# Redesigning a helical minibinder against a NUDIX hydrolase

An arginine, long and positively charged, extends from a strand of the NUDIX hydrolase from Micrococcales. It belongs to a site formed mainly by strands and a neighbouring helix, addressed here by a 93-residue minibinder. Every structure and every effect on binding described below is computed, not measured.

Target sequence: MSPSMVIAAGGIVVRVRAHGPELVLIHRPKYDDWSLPKGKVDPGEGIADAALREVEEETALRCELGDYVGTIVYTDETDSPKRTHYWLMSVVGERDFVPNREIDGRRWVSIDDATALLRRAEDRSLLDVITPAVALP

Starting binder: GGRAVRERYRAARGLIDEKIRDPATREDAIALNTASLFVFVAAMRYLRTGTPYARERLRDLADYMTRALPLLTNLPPRLVGAAYAFLDEVRRL

Predicted structure:
């Protein structure tokens, strides 16, 4: 019997500053890493709705959905297959960010800084696909 | 070289586009599209720059696609074959 695919959804939340675009990363103290906000889709929940909900839960940012970016598939440390859908998002509201044991930081970063902070190559490649600067052929 | 990589990518992409339209394969085809685009973009960057950094990123993404493919169990054998043919050309760079 094959293990069931875990479906998750998240967002690349972007804002434009005078210095250029910034996006949101969250810090996970368990792994001491910075990553894109995402989480599991609840039973009966639409995947895009889950993306918006998880982003708001993890960043305190209420967002509107932009363009679909892509899907990352991998096995986690428990050998469970996972699929994460990502959308571009823009902020339409904000609550106070409250750190907890799972997520203790939220940071707006430049695309270059995000590329340096994200550990997985596939996560960094999401940023290459959305960048308007054409450094790629 | 680069011509072979582009030709294999185009061939895989054609089959991916077909399978995105089919609900039975759509989710797996989208995931394959994402992985193959990542590898293709990294391959083109490596071919343009030739740097050790670009080579490492290409290797990491080819490794990612290799790990992702077995998880995409709803893809027809022709598309799986096209994906591996693309990866083979990438690894010859």
């Amino acid at each position: 019997m094959s293990p069931s695919m875990v479906i998750a959804a998240g967002g690349i939340v972007v804002r434009v500053r005078a210095h250029g675009p910034e996006l949101v990363l969250i810090h996970r103290p368990k792994y001491d890493d910075w990553s894109l906000p995402k989480g599991k889709v609840d039973p009966g929940e639409g995947i895009a709705d889950a993306a918006l909900r998880e982003v708001e839960e993890e960043t305190a940012l209420r967002c509107e959905l932009g363009d679909y970016v892509g899907t990352i598939v991998y096995t986690d440390e428990t050998d469970s297959p996972k699929r994460t859908h990502y959308w571009l998002m823009s902020v339409v509201g904000e609550r106070d960010f409250v750190p907890n044991r799972e997520i203790d930081g939220r940071r707006w970063v430049s695309i270059d800084d995000a590329t340096a902070l994200l550990r997985r190559a596939e996560d960094r490649s999401l940023l290459d696909v959305i960048t308007p600067a054409v450094a790629l052929p | 070289g680069g011509r072979a990589v582009r030709e294999r990518y185009r061939a895989a992409r054609g089959l991916i586009d077909e399978k995105i339209r089919d609900p039975a394969t759509r989710e797996d085809a989208i995931a394959l599209n994402t992985a193959s685009l990542f590898v293709f973009v990294a391959a083109m960057r490596y071919l343009r720059t030739g740097t050790p950094y670009a080579r490492e990123r290409l290797r990491d993404l080819a490794d990612y696609m290799t790990r992702a493919l077995p998880l995409l169990t709803n893809l027809p054998p022709r598309l799986v074959g096209a994906a591996y043919a693309f990866l083979d050309e990438v690894r010859r760079l």

That arginine, target R83, forms a salt bridge with D28 on binder helix 2. The same helix lays A31 and T34 against target T71, and F38 between target I72 and the target helix. Binder helix 3 adds L61 against that helix, and Y64 and L71 along the strand. Each variant is compared with the parent, the best design up to that point.

## Variant 1: L71->S

Predicted binding is reduced by L71->S. Leucine, on binder helix 3, rests against target V73, Y74 and T75, whereas serine only grazes the area. Binder A68 gains contact with target V73 as binder L72 loses it. The small polar side chain probably covers too little of the strand, and the parent stays.

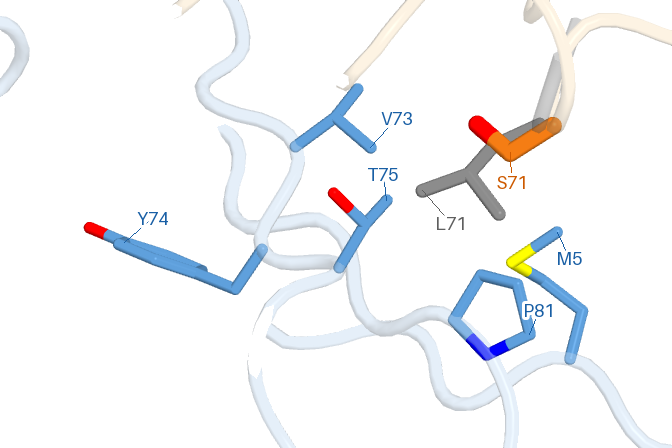
L71->S near target V73, Y74 and T75, with the old side chain gray, the new one orange and target residues blue. These views use one predicted model apiece and draw its polar contacts as dashes; a bond that most other predictions lack is treated as absent in the text.

## Variant 2: F38->W

With F38->W, the binder is predicted to bind more weakly. Phenylalanine on helix 2 lies among target I72, E122, S125, L126 and V129. The tryptophan variant cannot be placed with confidence, so its contacts are unknown, though the larger ring system may be hard to accommodate. F38 is retained.

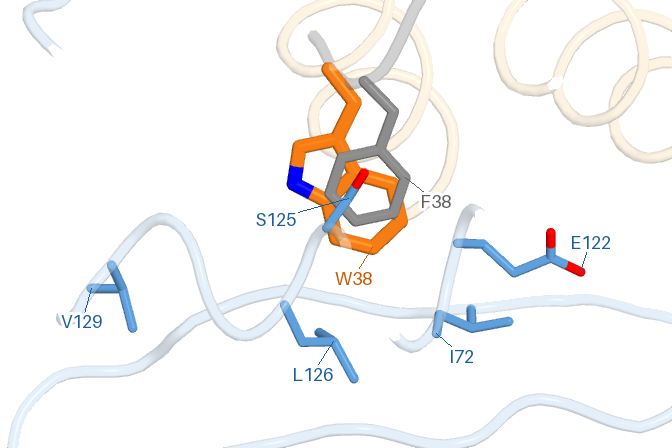
F38->W with target I72, E122, S125, L126 and V129.

## Variant 3: N33->R + V41->I

Together, N33->R + V41->I greatly improve predicted binding. Both lie on binder helix 2. N33 has no steady partner, and arginine merely brushes target Y68. Isoleucine gives up valine's packing against target L136 for a light touch on V129. These sparse contacts neither explain the gain nor show which change supplies it. The pair becomes part of the parent.

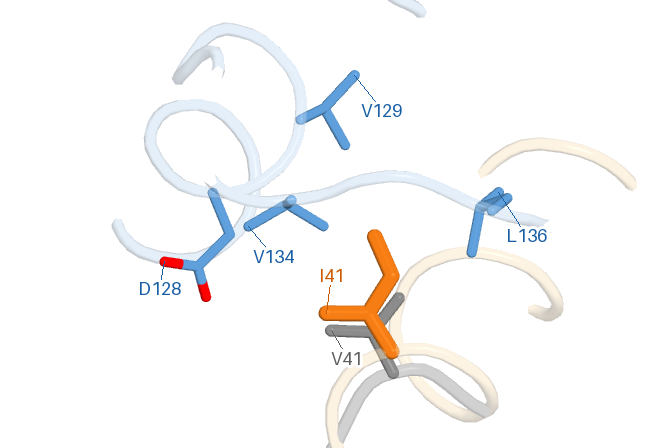
V41->I with target D128, V129, V134 and L136.

## Variant 4: A31->L

A31->L sharply reduces predicted binding. Alanine on binder helix 2 sits against target T71, and leucine reaches V73 and R83 as well. Binder Y64 gains packing on target V73, but binder L71 leaves target Y74 and binder L72 leaves V73. Leucine may be too long for this close approach to the strands. Alanine stays.

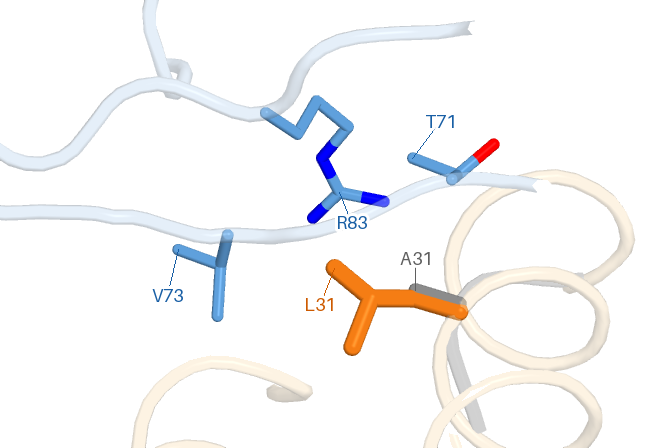
A31->L beside target T71, V73 and R83.

## Variant 5: F38->Q

The F38->Q variant is predicted to bind more tightly. Glutamine gives up most of the ring's packing, but still meets target S125 and hydrogen-bonds to the backbone of target E122. Binder I41 now settles against target D128 and V129. A slimmer, flexible side chain may let the helices fit together better. Q38 is carried forward.

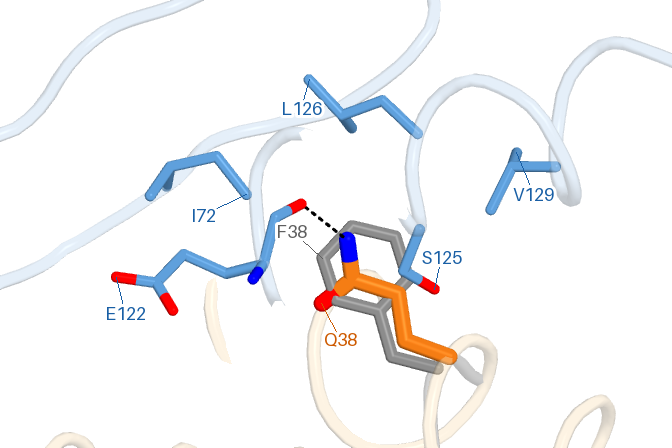
F38->Q among target I72, E122, S125, L126 and V129.

## Variant 6: L61->I

Predicted binding improves with L61->I. On binder helix 3, leucine contacts target A121 and S125, while isoleucine contacts E122 and S125. Binder D60 also gains a salt bridge with target R124. The two side chains are equal in size, so branching nearer the backbone probably suits this surface better. I61 joins the parent.

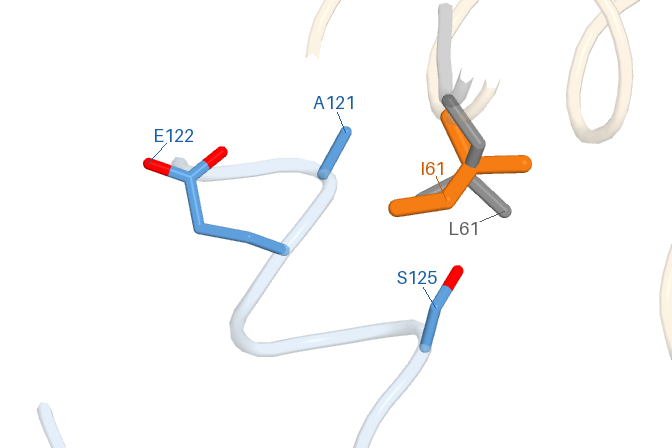
L61->I against target A121, E122 and S125.

## Variant 7: Q38->M

Q38->M leaves predicted binding essentially unchanged. Methionine trades the hydrogen bond for packing against target I72, E122, S125 and L126, and binder D60 loses its bridge to target R124. Nonpolar contact may offset these losses, suggesting that a flexible, uncharged side chain can serve here with or without an amide. The parent keeps Q38.

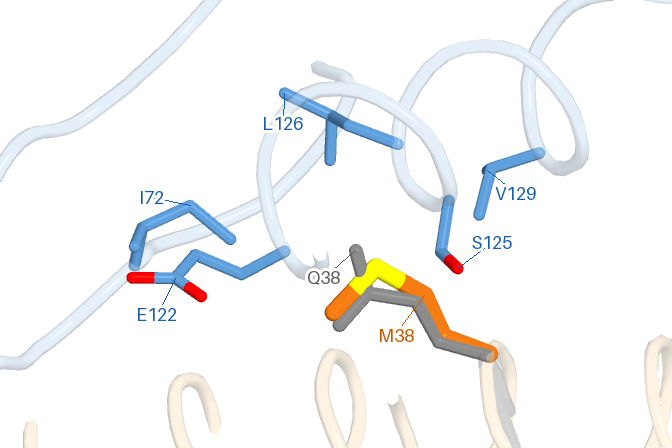
Q38->M with target I72, E122, S125, L126 and V129.

## Variant 8: A31->V

After A31->V, predicted binding is about the same. Valine extends alanine's contact from target T71 to V73 and R83, while binder L71 loses target Y74 and T75, and binder L72 loses target V73. Leucine at position 31 makes similar trades, so contacts alone do not separate the two. Valine's shorter reach may be easier to accommodate. A31 remains.

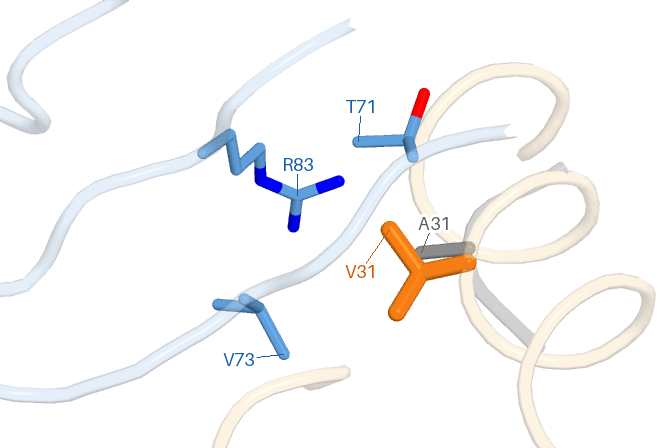
A31->V beside target T71, V73 and R83.

## Variant 9: A68->I + L71->M

The combination A68->I + L71->M makes no appreciable difference to predicted binding. On binder helix 3, I68 presses on target V73, which alanine only skims. M71 keeps target V73 and T75 but exchanges Y74 for P81. Elsewhere, binder D60, Y64 and L72 lose their contacts with target R124, I72 and V73, respectively. Gains and losses may cancel, and neither change is kept.

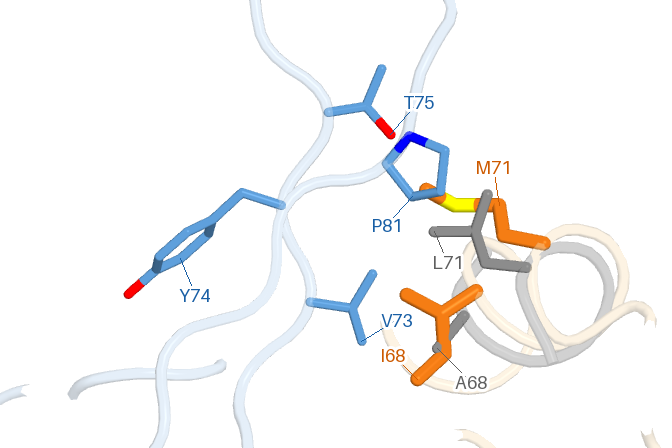
A68->I + L71->M along target V73, Y74, T75 and P81.

## Variant 10: I41->M + D60->E

The binder carrying I41->M + D60->E is predicted to bind more weakly. Methionine on helix 2 still meets target D128 and V129, and glutamate on helix 3 still pairs with target R124. With the partners preserved, the contacts offer no explanation. Greater flexibility could carry a cost at either position, but neither change can be singled out. The parent stands.

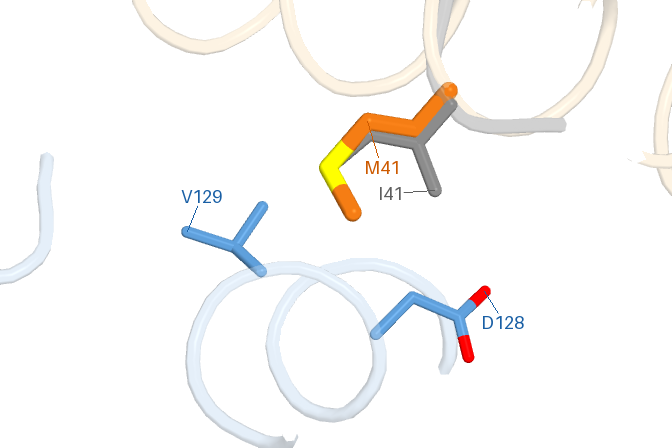
I41->M against target D128 and V129.

## Variant 11: D28->Y

D28->Y reduces predicted binding. Tyrosine on binder helix 2 lies against target M5 and gives up aspartate's salt bridge with target R83. A backbone hydrogen bond that links binder E27 to R83 in the parent also disappears. The new packing seems a poor substitute for holding the arginine, so D28 stays.

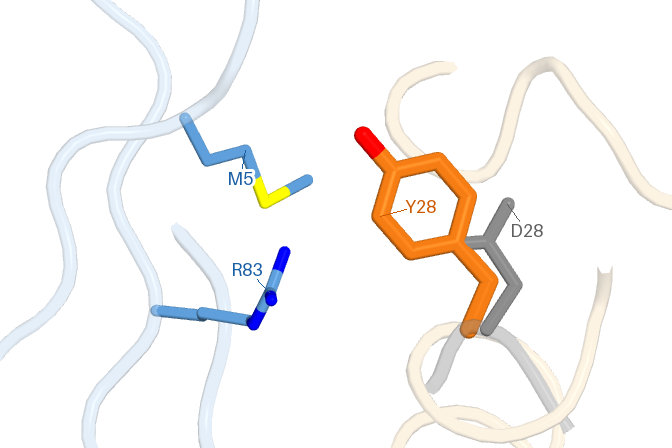
D28->Y with target M5 and R83.

## Variant 12: Q38->R

Predicted binding falls steeply with Q38->R. Arginine still touches target S125 but loses the hydrogen bond to target E122. Binder L37 comes away from target V129, and binder I41 from D128 and V129. Since methionine manages without that bond, the likelier problem is a long, charged side chain in a partly nonpolar space. Glutamine is retained.

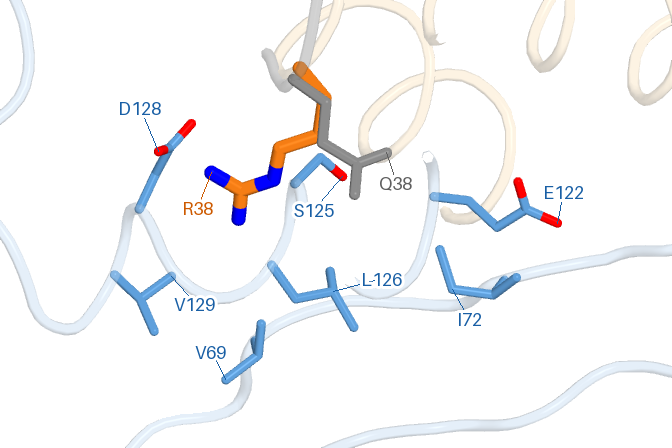
Q38->R with target I72, E122, S125, L126, D128 and V129.

## Variant 13: D60->I

The D60->I variant is predicted to bind much more weakly. Isoleucine cannot reproduce aspartate's salt bridge with target R124, and no reliable binding arrangement emerges. Variants 7 and 9 lose that bridge without penalty, so its absence is probably not the whole cause. The acid may also offset the repulsion between binder R57 and target R124. D60 stays.

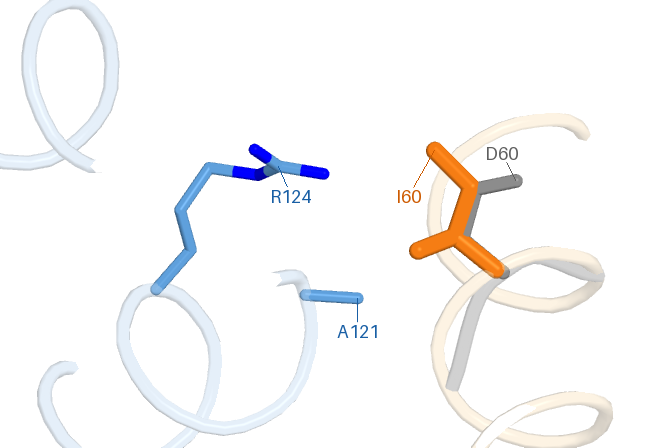
D60->I near target A121 and R124, with the variant laid onto the parent's pose.

## Variant 14: E27->S

With E27->S, predicted binding is effectively unchanged. This position on binder helix 2 hydrogen-bonds to target R83 through the backbone, and serine preserves the bond. The glutamate side chain, which bonds to target H85 in the starting design, appears dispensable in this parent. With nothing gained, E27 remains.

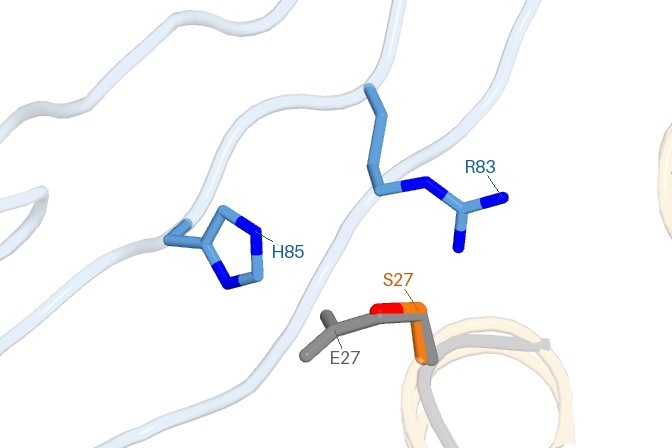
E27->S near target R83 and H85.

## Variant 15: Q38->M + I61->L

Q38->M + I61->L greatly reduces predicted binding. Methionine replaces glutamine's hydrogen bond with packing on target I72, E122, S125, L126 and V129, while leucine shifts from target E122 back to A121. Binder D60 loses target R124, and binder L71 loses target T75. Because Q38->M alone is neutral, the comparison implicates leucine at 61, at least alongside methionine. Both changes are discarded.

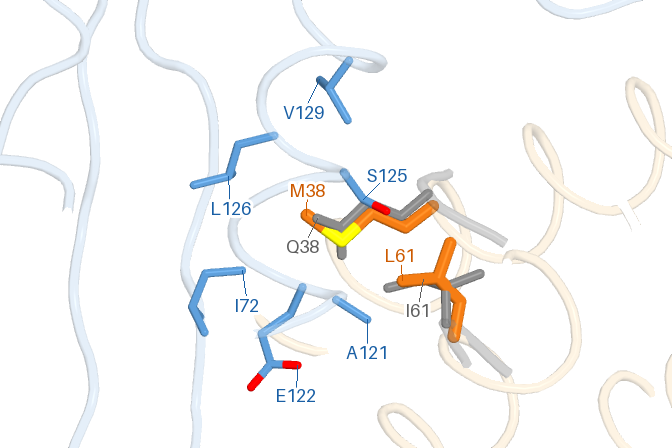
Q38->M + I61->L with target I72, A121, E122, S125, L126 and V129.

## Variant 16: I41->V

Predicted binding holds steady with I41->V. The shorter side chain keeps target D128 and lets go of V129, so isoleucine's extra carbon seems to add little here. This hints that N33->R supplies the gain in variant 3, although the parent has since changed at other positions. I41 is kept.

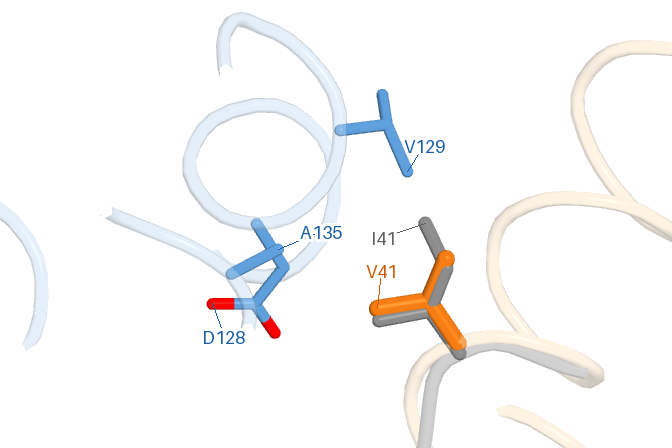
I41->V near target D128, V129 and A135.

## Variant 17: D28->A

A large reduction in predicted binding follows D28->A. Alanine scarcely reaches target R83, and both the salt bridge and the backbone hydrogen bond from binder E27 are lost. Tyrosine removes the same interactions, perhaps recovering a little through target M5. Both results point to the value of the carboxylate, and D28 stays.

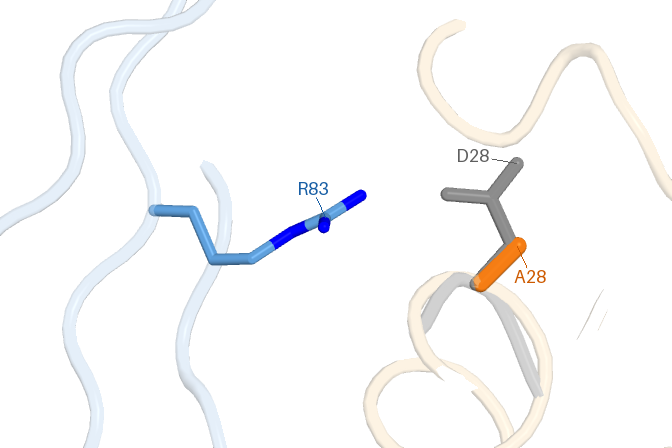
D28->A facing target R83.

## What this target wants from a binder

The best design is variant 6, which carries N33->R + F38->Q + V41->I + L61->I. It has a confidently modelled interface and is predicted to bind much more tightly than the starting design.

Final binder: GGRAVRERYRAARGLIDEKIRDPATREDAIALRTASLQVFIAAMRYLRTGTPYARERLRDIADYMTRALPLLTNLPPRLVGAAYAFLDEVRRL

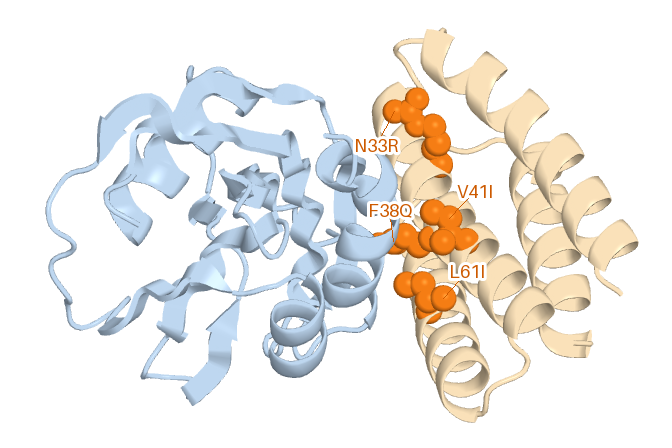
The whole final complex, with the target pale blue, the binder pale orange and side chains that differ from the start shown as orange spheres.

The predictions favor acids facing the target's arginines: binder D28 opposite R83, and binder D60 opposite R124. Binder R45 and R57 pair with target D128 in turn, although neither is varied.

Along the target strands, they favor a small side chain at binder position 31, alanine or valine, and a substantial nonpolar one at 71. Binder T34 and Y64, also untested, hydrogen-bond to the backbone of target T71 and V73.

Against the target helix, the preferred binder residues are isoleucine at 61, flexible and uncharged glutamine or methionine at 38, and isoleucine or valine at 41. Arginine at 33 is worth keeping, though its role is unexplained.

The predictions argue against removing either acid, placing leucine at 31 or 61, shrinking 71 to serine, or filling 38 with an aromatic ring or arginine. At this site, the shape and charge of a side chain appear to matter more than how many neighbours it touches.